Student: Which surface of the target does this nanobody cover? The target is a protein-tyrosine-phosphatase from the Meloidogyne incognita group.

Target sequence: MSLEESKLHQLGITHCVDATNIPNTKRFQGIDYLYVPIDDSLNVDVTKYFQGVADFVRGAKQKGGKTVIYCAAGISRAATLTIMTLVINEGLTLREAYYTVVSARPIIAPNLAFWRQMIAWENEKNGKTTVHLLKGMRNFDIMV

Starting nanobody: EVQLVESGGGLVQAGGSLRLSCVASGISSLSFAMAWYRQPPGNERDWVATIVFDRTFYADSVKGRFTVSRDNAKNTLYLQMNSLEPEDTATYYCWDPKRRIWGQGTLVTVSS

The two are predicted to dock like this:
Amino acid sequence: MSLEESKLHQLGITHCVDATNIPNTKRFQGIDYLYVPIDDSLNVDVTKYFQGVADFVRGAKQKGGKTVIYCAAGISRAATLTIMTLVINEGLTLREAYYTVVSARPIIAPNLAFWRQMIAWENEKNGKTTVHLLKGMRNFDIMV
Amino acid sequence: EVQLVESGGGLVQAGGSLRLSCVASGISSLSFAMAWYRQPPGNERDWVATIVFDRTFYADSVKGRFTVSRDNAKNTLYLQMNSLEPEDTATYYCWDPKRRIWGQGTLVTVSS
Repeated sequence: MSLEESKLHQLGITHCVDATNIPNTKRFQGIDYLYVPIDDSLNVDVTKYFQGVADFVRGAKQKGGKTVIYCAAGISRAATLTIMTLVINEGLTLREAYYTVVSARPIIAPNLAFWRQMIAWENEKNGKTTVHLLKGMRNFDIMV
Repeated sequence: EVQLVESGGGLVQAGGSLRLSCVASGISSLSFAMAWYRQPPGNERDWVATIVFDRTFYADSVKGRFTVSRDNAKNTLYLQMNSLEPEDTATYYCWDPKRRIWGQGTLVTVSS
């Protein structure tokens, strides 16, 4: 997902999390950027970015700003980072965070590797597993 | 067959209030996550509010003015809309993200 400068200013965006992994993208004046150089693939470790993205978003909010998190399509990478930001900053379970995001963006579909990493993070940090992946499906039934 | 039916829309003066209802049929209970959207005339459908269990989330444009709630015994989702502005004029839809179904919509017109 890419955003035009006029749209960013219209929405009042002050901070961007760029998860496109596209080098030399245009940076707009007056906006703070955090780069998350990940591909939408099954071999990417996304876990190491969860806390840093959540901290960046929280810091922007404390300054009265707004953050947009984006990737090329807004379906997998950006969705994953947004979900985990809600888990970390708002204390939601993974299930709650997912349904919060999908309720506002119906097209999201984190890839399977990202789902496994989010589930593992929730279990390790909170002692909970609120999402289960069902074998045999490409996009899984994430109901618990 | 699961259906969502919105009601409660109408014409209201700016500054007024309306309460929208979305009744689910064909199921024994609402999904734990439900949302409201709106589509202003000639525009795309925009997210308004979400309720997930006991947590609520709102678009910036409606925070402080709108309240989403539900009554699980009645299989009904509500949107209380206060301090309505002409910019709130839209067809309002309820959305079940688990079942991926939309209601048919209820029109709200806010006159100045």

Tutor: Mainly a helical stretch from R95 to A104, with loop residues L92 and P106 on either side and K66 on a strand. All three CDRs of the binder take part, as does its framework. Numbering is sequential along each chain and follows no antibody scheme. Every structure and outcome here is computed rather than measured.

Student: I can only afford variants predicted to bind better. Does the first trial, F32K/R55Y/P97G in the binder, qualify?

Tutor: It doesn't; predicted binding drops sharply. Originally, binder F32 rests against target R95 and Y99, binder R55 hydrogen-bonds to the target's E90 backbone, and binder P97 meets target Y99, V102 and S103. The variant cannot be placed reliably, so which change matters is unclear. The starting sequence remains the working design.

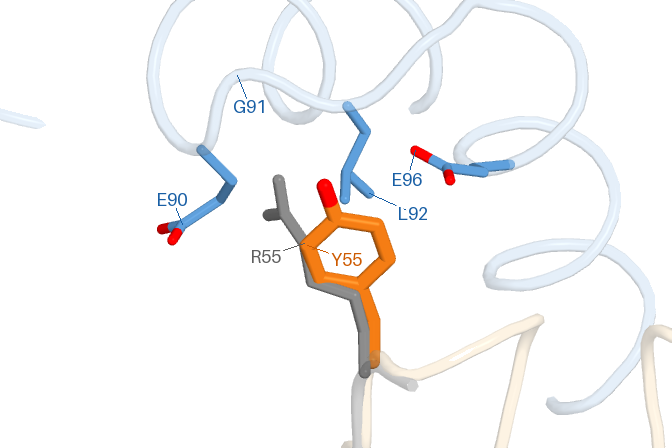
R55Y laid onto the earlier pose, with the old side chain gray, the new one orange, and target E90, G91, L92 and E96 blue. Throughout, dashed lines are the polar contacts of just the one model drawn; the text counts only contacts that most of the models share.

Student: How does L30I/F53Y affect the bound state?

Tutor: The modelled bound state is stabilised, and this becomes the working design. In CDR2, Y53 keeps phenylalanine's contact with target E96 and adds a hydrogen bond to target R95. Binder position 30 has no lasting contact either way, so the new hydroxyl is a plausible cause, though it isn't tested alone.

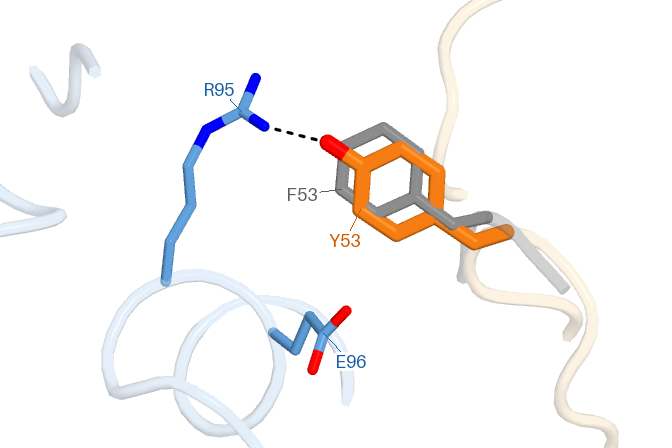
F53Y beside target R95 and E96.

Student: Does V52H/W95F gain or lose predicted affinity relative to the working design?

Tutor: It is predicted to lose a great deal and is discarded. Binder V52 sits against target E96 and T100, while W95 in CDR3 covers target S103 and P106. No dependable pose emerges afterwards. Histidine may crowd the helix, and phenylalanine may cover too little.

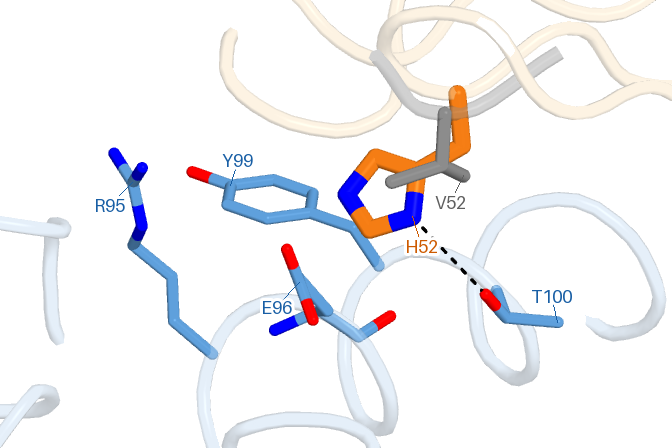
V52H with target R95, E96, Y99 and T100.

Student: Could F32I/F57Y cost the binder some of its modelled grip?

Tutor: Yes, the predicted grip loosens, so neither substitution stays. In CDR1, I32 still touches target Y99 but loses R95, perhaps lacking the ring's reach. Binder Y57 meets target T100 as phenylalanine does. Elsewhere, binder V52 leaves target E96, and binder Y53 and R55 lose their hydrogen bonds.

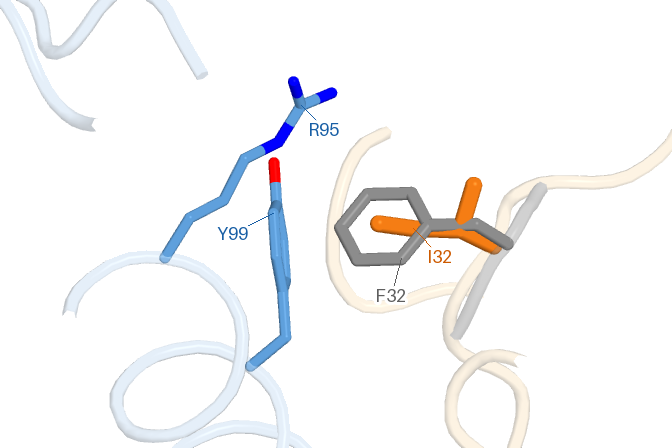
F32I beside target R95 and Y99.

Student: Is the computed effect of V52Q/R55K on affinity positive, negative or null?

Tutor: Strongly negative in the prediction, so the working design stands. The variant has no trustworthy placement. Glutamine may be too long and polar for valine's spot against target E96 and T100. Lysine keeps arginine's charge but may not reproduce its bond to the target's E90 backbone.

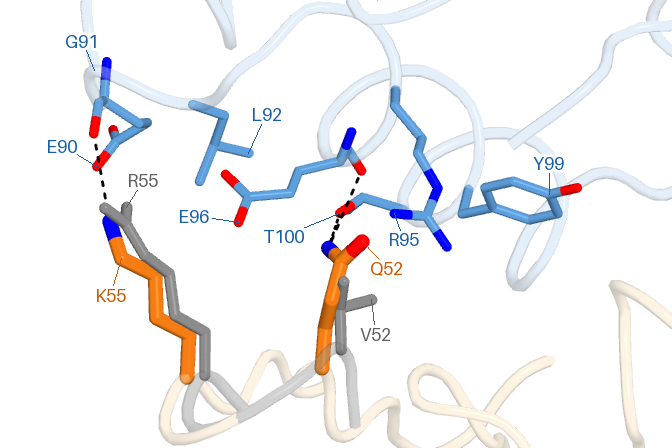
V52Q/R55K with target residues including E90, L92, E96 and T100.

Student: Does S29D/P97H qualify as a predicted improvement?

Tutor: It doesn't; expected binding falls steeply, and the pair is dropped. Binder S29 has no regular partner, whereas P97 in CDR3 lies against target Y99 and S103. Histidine may fit poorly where the compact proline sits, but without a reliable pose that is only an inference.

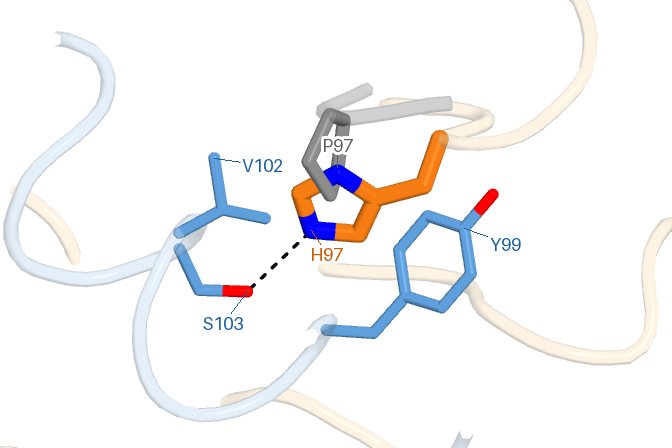
P97H near target Y99, V102 and S103.

Student: What does P97F/K98M do to the bound state?

Tutor: The modelled complex is greatly destabilised, and neither change is kept. Binder K98 touches target Y99 but sits near the likewise positive target R95, so methionine might relieve repulsion. Any such benefit may be overwhelmed by putting a bulky ring in proline's place. The new contacts cannot be assigned.

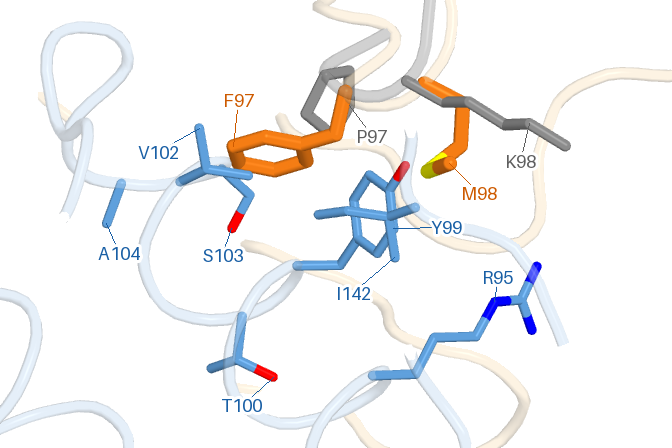
P97F/K98M laid onto the earlier pose, with target residues including R95, Y99 and S103.

Student: Is F57I/P97G expected to gain or lose affinity?

Tutor: It is expected to lose heavily and is set aside. Binder I57 still reaches target T100, but G97 only grazes target Y99 and leaves S103. Binder Y37 also stops nestling against S103, and R55 loses its backbone bond. Since both larger and smaller replacements appear in poor variants, proline's shape and rigidity may matter.

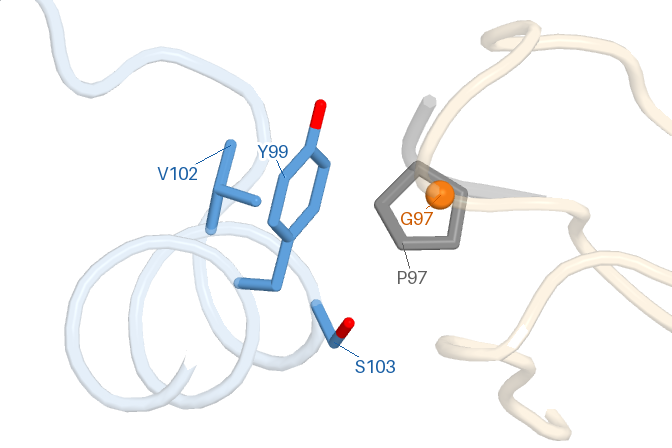
P97G with target Y99, V102 and S103.

Student: Could T50L/W95S loosen the predicted grip?

Tutor: Yes, the modelled grip loosens greatly, leaving the working design unchanged. In CDR2, T50 hydrogen-bonds to target S103, which leucine's side chain cannot do. Serine removes the broad ring over target S103 and P106. Either loss could explain why no credible pose appears.

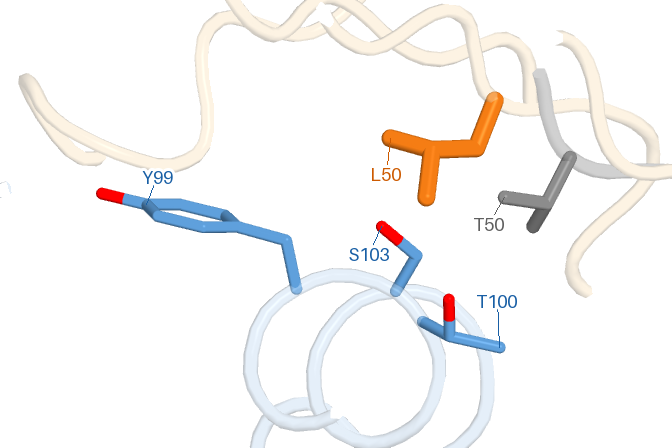
T50L beside target Y99, T100 and S103.

Student: Is Y53F/R55P positive, negative or null for computed affinity?

Tutor: The computed effect is very negative, so it is rejected. The variant has no settled placement, and it removes the groups that hydrogen-bond to target R95 and E90. The starting design docks with F53, which suggests that proline may distort CDR2, although this trial doesn't separate the two.

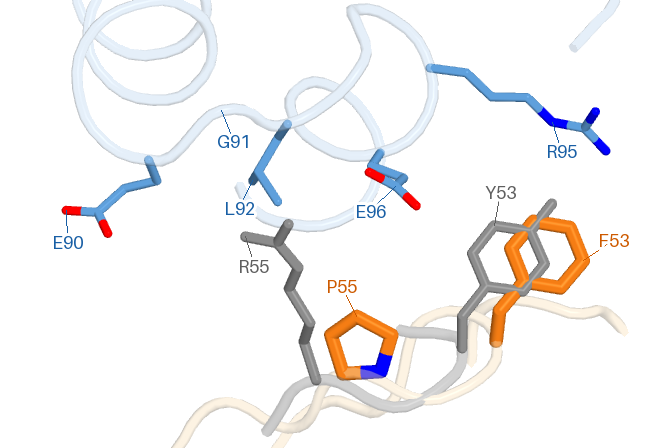
Y53F/R55P with target residues including E90, L92, R95 and E96.

Student: Does R55H/W95Y/K98V make the cut for better predicted binding?

Tutor: It does; predicted binding goes up, and all three enter the working design. Binder H55 keeps target L92 but gives up the E90 bond, and binder Y95 keeps target P106 but leaves S103. Binder V98 retains target Y99 without placing a positive charge beside target R95. That relief may outweigh the lost contacts, but no substitution can be credited alone.

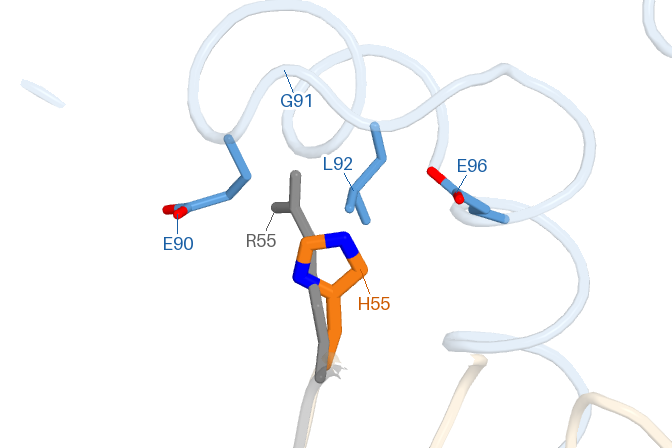
R55H near target E90, G91, L92 and E96.

Student: How would you characterise the impact of F57Y/R100S on the bound state?

Tutor: The predicted bound state is severely destabilised, so the pair is left behind. The binder sits differently, with position 57 moving from target T100 to V102, S103 and P106. In CDR3, binder R100 brushes target V102 and P106, whereas serine has no consistent contact. Those contacts don't reveal which substitution drives the shift.

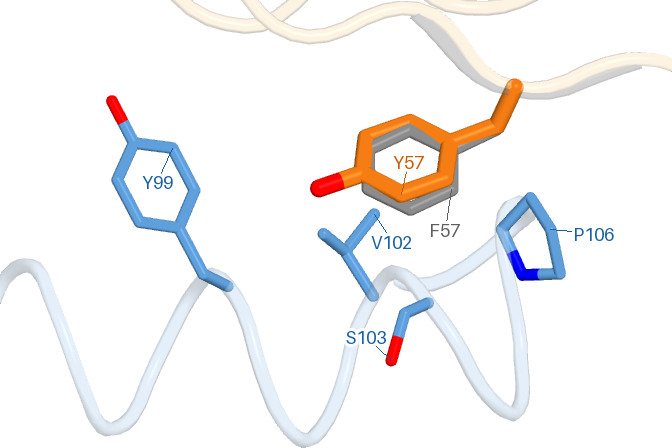
F57Y with the old binder laid onto the new pose, beside target Y99, V102, S103 and P106.

Student: Does modelled affinity rise or fall with F57I/R100W?

Tutor: Modelled affinity falls a long way, and the working design stays. Binder I57 still meets target T100, but W100 finds no stable partner, and binder Y95 loses target P106. Tryptophan may disturb CDR3, or isoleucine may support the interface less well than a ring.

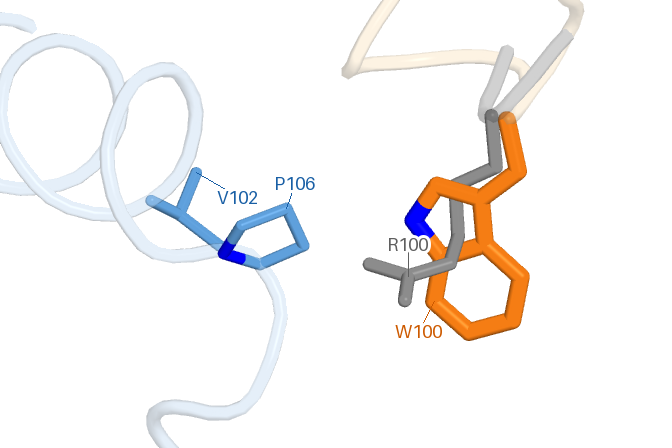
R100W with target V102 and P106.

Student: Might F32I/Y53E/Y95L cost any predicted grip?

Tutor: Yes, the predicted grip is far looser, and none is retained. Binder I32 keeps target R95 but loses Y99. Binder E53 loses the hydrogen bond to R95 and brings negative charge beside target E96, probably causing repulsion. Binder L95 leaves target P106 and merely skims S103.

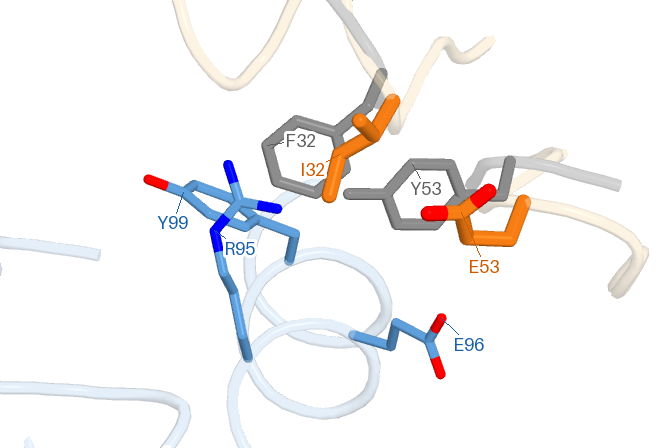
F32I/Y53E beside target R95, E96 and Y99.

Student: Is the predicted effect of Y53N/D54S on affinity positive, negative or null?

Tutor: Positive in the prediction, and both join the working design. Binder N53 hydrogen-bonds to target E96, replacing tyrosine's bond to target R95. Binder position 54 has no persistent contact before or after. A neutral amide may suit E96, and removing the neighbouring aspartate's charge could also help.

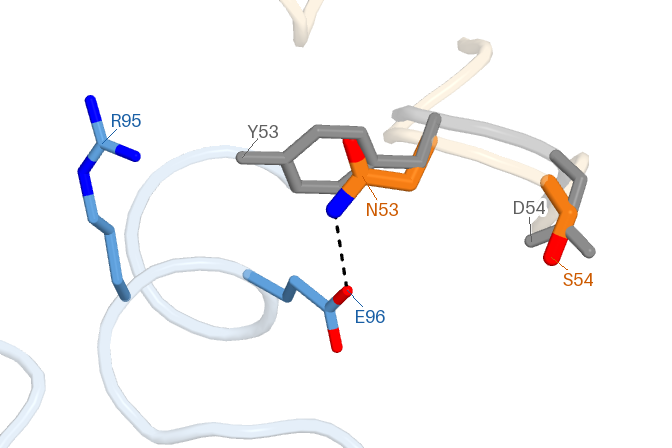
Y53N/D54S with target R95 and E96.

Student: Which design is best overall?

Tutor: This one, which is predicted to bind far better than the start. It carries L30I/F53N/D54S/R55H/W95Y/K98V, and its interface is modelled with confidence.

Final sequence: EVQLVESGGGLVQAGGSLRLSCVASGISSISFAMAWYRQPPGNERDWVATIVNSHTFYADSVKGRFTVSRDNAKNTLYLQMNSLEPEDTATYYCYDPVRRIWGQGTLVTVSS

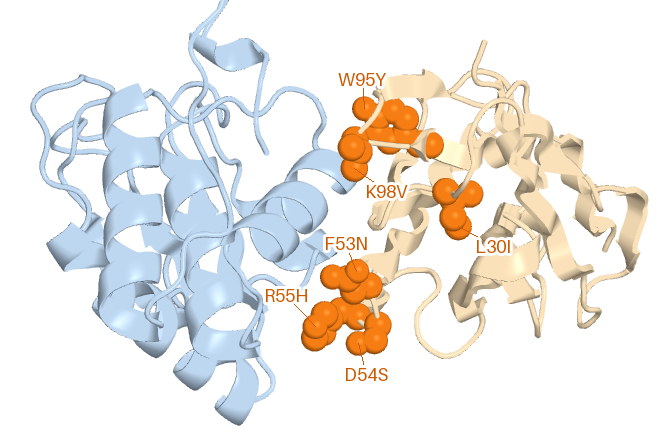
The whole final complex, with the target pale blue, the binder pale orange, and side chains that differ from the start as orange spheres.

Student: What does this target want from a binder?

Tutor: The predictions favor nonpolar cover for target Y99, supplied by binder F32, A33, P97 and V98. They also favor compact V52 and aromatic F57 against target T100, H55 against target L92, and an aromatic residue such as Y95 over target P106. At binder position 53, a neutral hydrogen-bonding side chain appears to suit the target's adjacent R95 and E96.

The polar anchors persist from the start. Binder T50 bonds to target S103, and framework Y37 bonds to the backbone of target S103 and A104, with framework W47 resting on A104. Binder D60 forms a salt bridge with target K66. Those framework positions are never varied, so their importance is inferred from contacts.

The predictions argue against like charges near target R95 or E96, larger polar residues at binder position 52, nonaromatic residues at binder position 95, and replacing binder F32, T50, F57 or P97. Because the substitutions always come in groups, each single-position preference remains an inference.